# Tuning a helical minibinder against a bacterial aldehyde dehydrogenase

The target is a protein from Bryobacterales annotated as an aldehyde dehydrogenase; the sequence here may be just one domain.

Target sequence: MALETKEVISTLNDLIETCKDGGEGFRTAAEHVSSPITKSLFSEFSSQRSKFASELQVEVTRLGGEAQKSGSISGAAHRGWLDLKSAVTKGDDSAIVAEAERGEDNAKKHYREAVSKDLPTEVRSIVERQARSVQEAHDKVRSLEVKTSHGGATTY

Starting binder, 83 residues in four helices: SFSKEEIARAAALYAVLLYERLEAGEKTRSAEEIAREIYEEHKGNELFIIAMREIAKYLKERGEETGDEIYKKLAKILFNVLN

The site is mostly helical. The target's Ile73, Ala76, Ala77, Trp81 and Leu84 form a hydrophobic strip, with Ser74 near one end and the charged Glu24, Glu31, Arg79, Asp83 and Arg102 along its margins. All structures and outcomes here are computed, with designs judged on predicted interfaces and no affinity measured. Each step modifies the incumbent, the best design so far, and is compared with it.

## 1. Position 31

The first swap puts proline in place of Ala31, which sits in the binder's second helix against the target's Ile73. The variant comes out behind in the prediction and is dropped. No reliable binding pose emerges, so it is only a guess that proline's rigid ring disturbs this close fit.

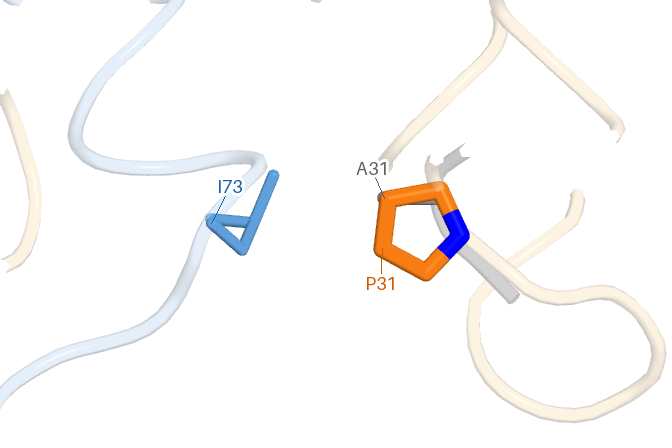
Proline in place of Ala31 near the target's Ile73, with the old side chain gray, the new one orange and target residues blue. Each close-up shows one of several predicted models, with close polar atoms joined by dashes; the description keeps to bonds found in a majority of the models.

## 2. Position 26

Next is aspartate in place of Glu26, a binder loop residue that hydrogen-bonds to both side chain and backbone of the target's Ser74. It underperforms in silico, and the starting design stays. The model cannot place this variant with confidence. Aspartate keeps the charge but may be too short to reach Ser74.

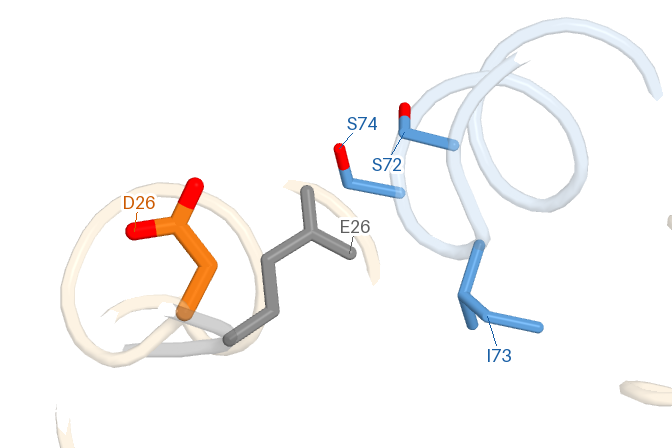
Aspartate in place of Glu26, overlaid on the earlier pose beside the target's Ser72, Ile73 and Ser74.

## 3. Position 71

In the fourth helix, methionine goes in place of Tyr71, which contacts the target's Ala76 and Arg79 and hydrogen-bonds to the latter. The swap is predicted to be helpful and is kept. Methionine lies against Arg79 without that bond, while the binder's Ile70 gains contact with Ala76. A flexible chain perhaps lets this helix settle better than a ring does.

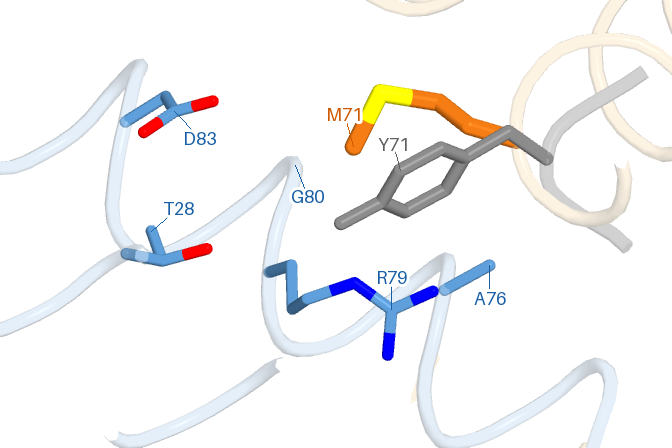
Methionine in place of Tyr71, with the target's Ala76, Arg79 and Asp83.

## 4. Positions 15 and 19

The first helix takes glutamate in place of Ala15, which touches the target's Trp81, and threonine in place of Tyr19, which covers its Ser74, Ala77 and His78. Together they are predicted to diminish binding greatly, and neither is kept. Glu15 lies among Gly80, Trp81 and Leu84, hydrogen-bonding to the Trp81 backbone, while Thr19 reaches only His78. Burying a charge or losing the ring could each be costly, and this step cannot separate them.

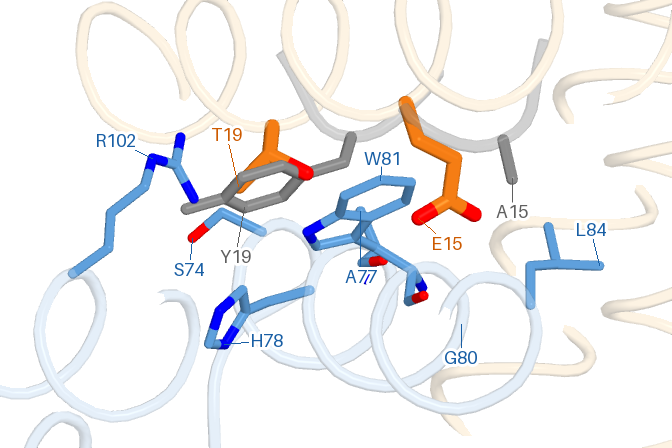
Glutamate in place of Ala15 and threonine in place of Tyr19, with the target's Ser74, Ala77, His78, Trp81 and Leu84.

## 5. Position 58

Here lysine goes in place of Tyr58, a third-helix residue that rests on the target's Asp83 and Leu84 and hydrogen-bonds to Asp83. This design comes out ahead in the prediction and becomes the incumbent. Lysine touches the same residues, and the binder's Ala11 now meets Leu84. A positive charge plausibly suits the acidic Asp83, although no salt bridge from Lys58 appears.

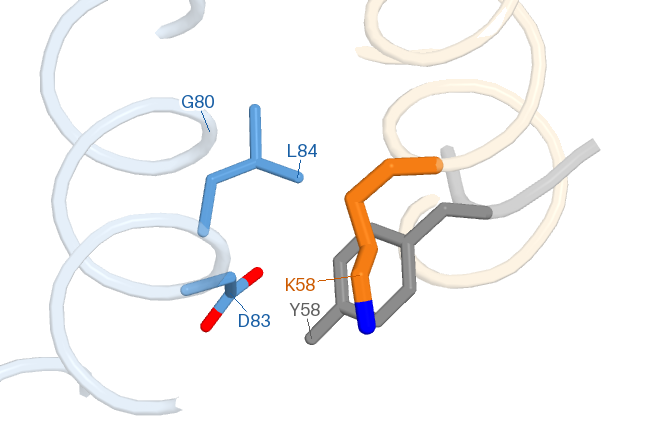
Lysine in place of Tyr58, with the target's Gly80, Asp83 and Leu84.

## 6. Position 68

The binder's loop residue Asp68 pairs with the target's Arg79 while sitting near the like-charged Glu24. Glutamate in place of Asp68 is predicted to be harmless but no improvement, so the incumbent stands. Both the salt bridge and the nearby like charge persist, suggesting that either acid serves.

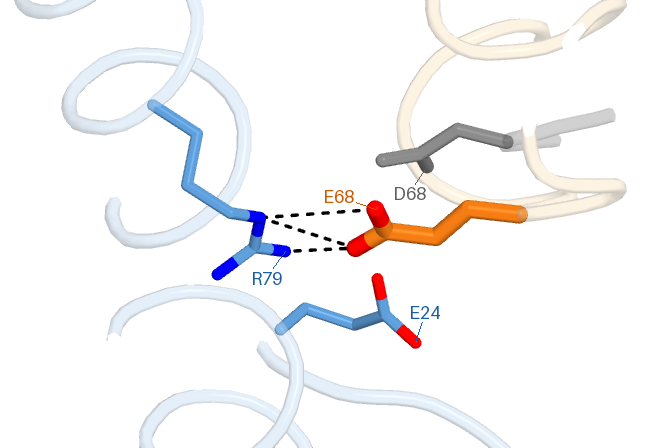
Glutamate in place of Asp68, with the target's Glu24 and Arg79.

## 7. Position 16

This step tries phenylalanine in place of Val16, a first-helix contact for the target's Trp81. The prediction puts it behind, and valine stays. The binder docks differently, with Phe16 against Leu84, Ala87 and Val88. The ring is probably too large for the original spot beside Trp81.

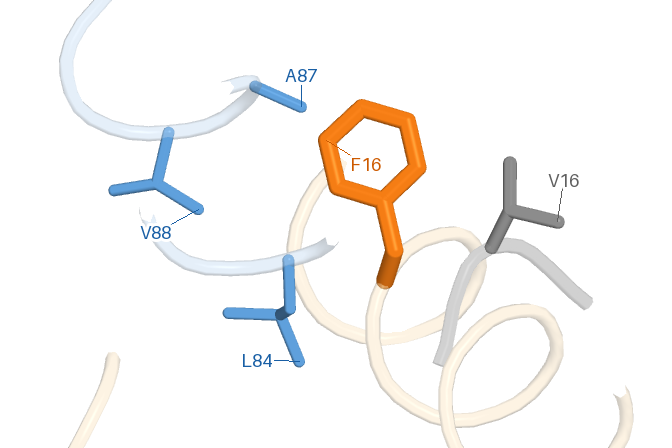
Phenylalanine in place of Val16, with the old binder superposed on the new pose, by the target's Leu84, Ala87 and Val88.

## 8. Positions 15 and 31

Threonine goes in place of Ala15 and leucine in place of Ala31, where the alanines touch the target's Trp81 and Ile73, respectively. The pair underperforms badly in silico and is discarded. In an altered pose, Thr15 meets Leu84 and Leu31 finds no consistent partner. Both spots may be too tight for larger side chains, but neither swap can be blamed individually.

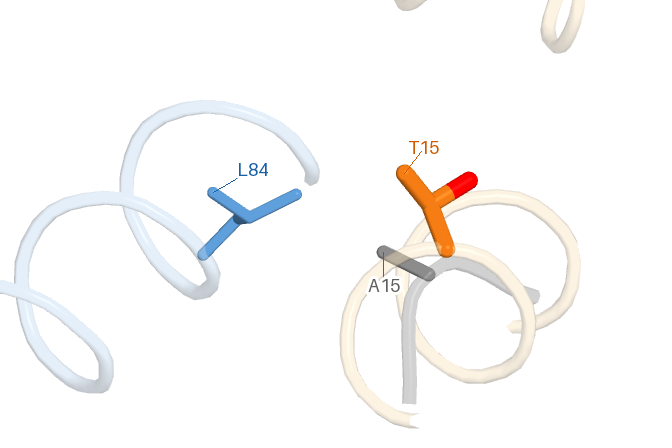
Threonine in place of Ala15 near the target's Leu84, with the old binder superposed on the new pose.

## 9. Position 12

Now leucine goes in place of Ala12, which touches the target's Leu84 from the first helix. The swap is predicted to boost binding and carries forward. Leucine keeps Leu84 and extends to Lys85 and Val88, apparently covering nonpolar surface that alanine leaves open.

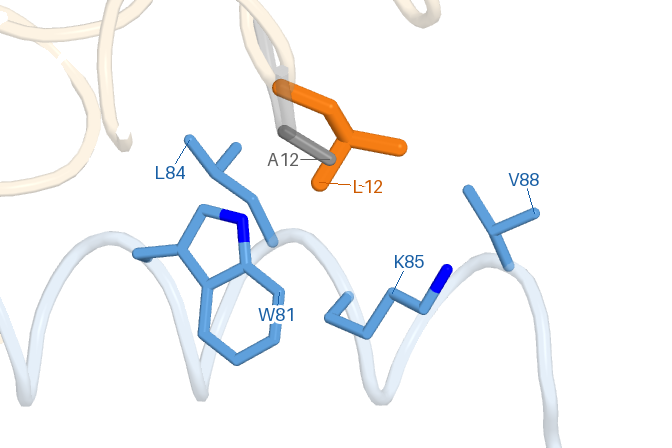
Leucine in place of Ala12, with the target's Trp81, Leu84, Lys85 and Val88.

## 10. Position 68

Arginine goes in place of Asp68, the loop acid near the target's Glu24 and paired with its Arg79. The prediction is that this is very harmful, and aspartate remains. The pose shifts, and Arg68 makes no lasting contact with the target. Since glutamate is tolerated, the attraction to Arg79 likely matters more than the repulsion from Glu24.

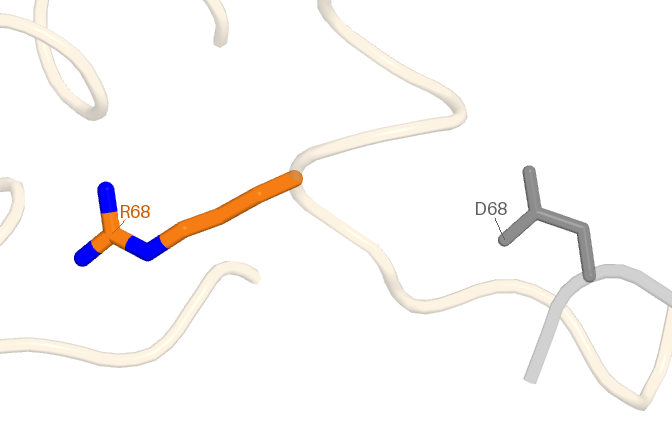
Arginine in place of Asp68, with the old binder superposed on the new pose and no target residue near enough to draw.

## 11. Position 22

The swap is histidine in place of Leu22, which nestles against the target's Ile73 and Ser74 from the first helix. It falls far behind in the prediction and is set aside. With no dependable pose, I can only suggest that a flat, polar ring fits poorly against Ile73.

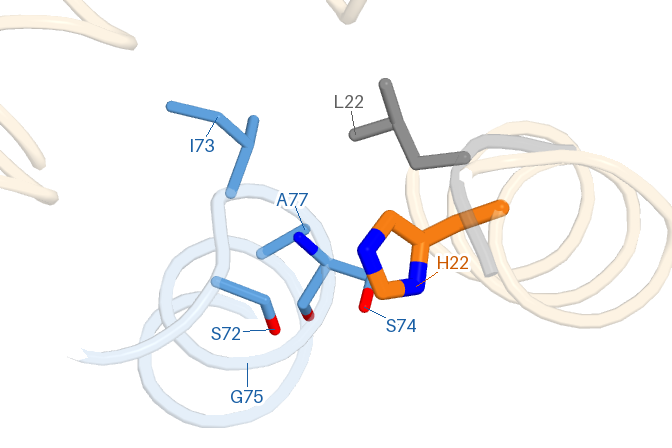
Histidine in place of Leu22, overlaid on the earlier pose near the target's Ile73, Ser74 and Ala77.

## 12. Position 22

Tryptophan goes in place of Leu22, facing the same Ile73 and Ser74 on the target. In silico it underperforms by a wide margin, so leucine stays. Tryptophan keeps both contacts and adds Ala77, but the binder's Lys73 loses the target's Ile73, and its Lys27 loses a salt bridge to Asp14. Taken with histidine, this suggests that the spot prefers leucine's shape to a ring.

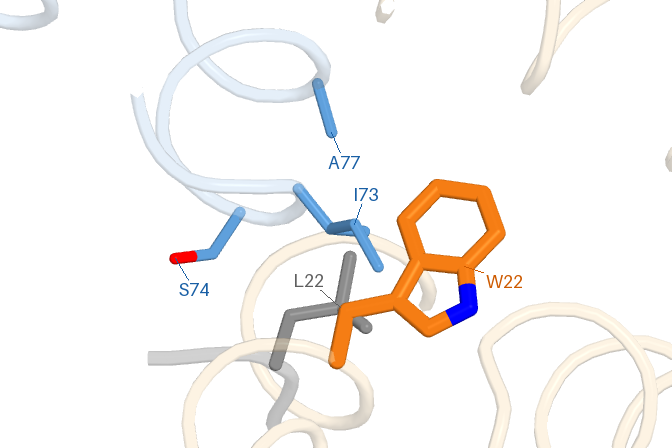
Tryptophan in place of Leu22, with the target's Ile73, Ser74 and Ala77.

## 13. Position 62

In the third helix, valine goes in place of Arg62, which forms salt bridges with the target's Glu31 and Asp83. This is predicted to diminish binding, and the incumbent holds. Valine only grazes Asp83. The binder's Lys58 now pairs with that acid, but seemingly cannot make up for the arginine.

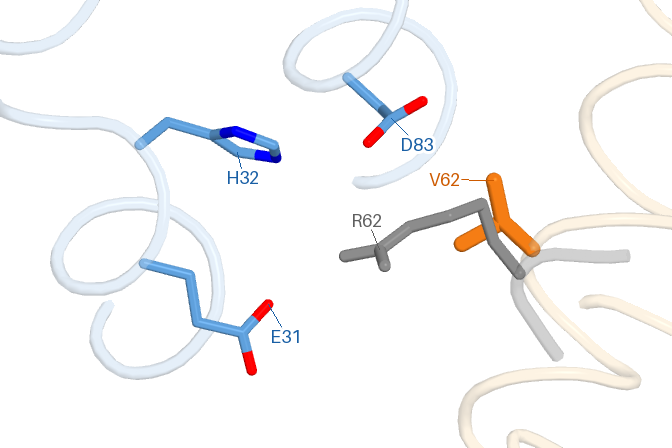
Valine in place of Arg62, with the target's Glu31, His32 and Asp83.

## 14. Position 62

Phenylalanine is tried in place of Arg62, the partner of the target's Glu31 and Asp83. The result is predicted to be harmful, and arginine is retained. The ring contacts Thr28 and Asp83 but cannot form salt bridges. With small and large hydrophobes both behind, charge is probably what counts here.

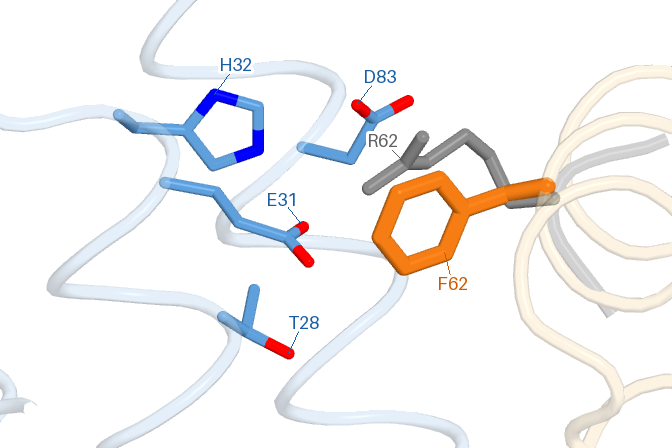
Phenylalanine in place of Arg62, with the target's Thr28, Glu31, His32 and Asp83.

## 15. Position 26

Next comes phenylalanine in place of Glu26, which in the incumbent hydrogen-bonds to the target's Ser74 side chain and the backbone of Ile73 and Ser74. The variant comes out far behind in the prediction and is not kept. Phe26 has no stable hold on the target, though the binder's Glu23 picks up a hydrogen bond to Ser74. Given the aspartate result, this position seems to need both a carboxylate and glutamate's reach.

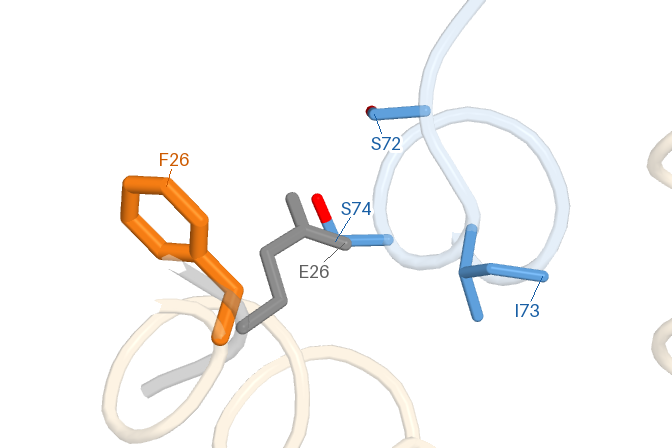
Phenylalanine in place of Glu26, with the target's Ser72, Ile73 and Ser74.

## 16. Positions 19 and 70

Phenylalanine goes in place of Tyr19, which covers the target's Ser74, Ala77 and His78, and alanine in place of Ile70, which touches its Ser70, Ile73 and Ala76. The pair outperforms the incumbent in silico, and both are kept. Phe19 preserves tyrosine's contacts and adds Arg102, while Ala70 only brushes the surface around Ser70 and Ile73. Shedding the hydroxyl or relieving crowding might help, but neither swap is tested alone.

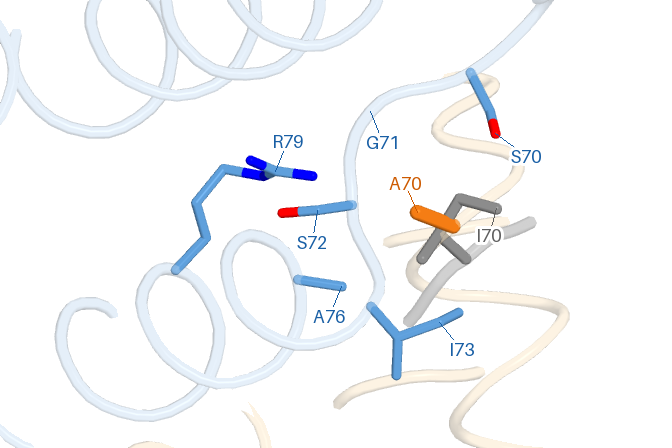
Alanine in place of Ile70, with the target's Ser70, Gly71, Ser72, Ile73, Ala76 and Arg79.

## The resulting design and what the target wants

The best design carries Leu12, Phe19, Lys58, Ala70 and Met71. It comes out far ahead of the start in the prediction, with a confidently modelled interface.

Final sequence: SFSKEEIARAALLYAVLLFERLEAGEKTRSAEEIAREIYEEHKGNELFIIAMREIAKKLKERGEETGDEAMKKLAKILFNVLN

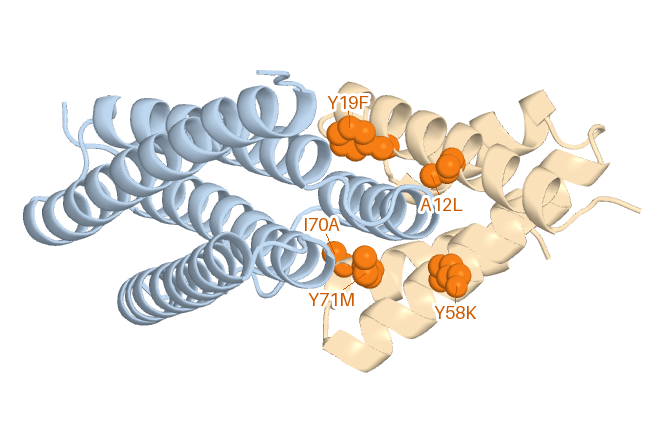
The whole final complex, with the target pale blue, the binder pale orange and side chains that differ from the start as orange spheres.

The predictions favor closely fitted nonpolar side chains along the target's hydrophobic strip. The binder's Leu12, Ala15 and Val16 gather around Trp81, Phe19 lies over Ala77 and His78, and Leu22, Ala31 and Leu74 meet Ile73. Position 12 gains from leucine, whereas rings at 16 or 22 and proline at 31 fare worse. Keeping alanine at 15 and a ring at 19 looks prudent, though that evidence comes from paired swaps.

At the margins, the predictions favor glutamate at binder position 26 for the target's Ser74, arginine at 62 for its Glu31 and Asp83, and an acid at 68 for its Arg79. Lysine at 58 and methionine at 71 are preferred to tyrosine, although Lys58 is not a steady contact in the final model. They argue against shortening Glu26, reversing the charge at 68, or trading Glu26 or Arg62 for a hydrophobic side chain.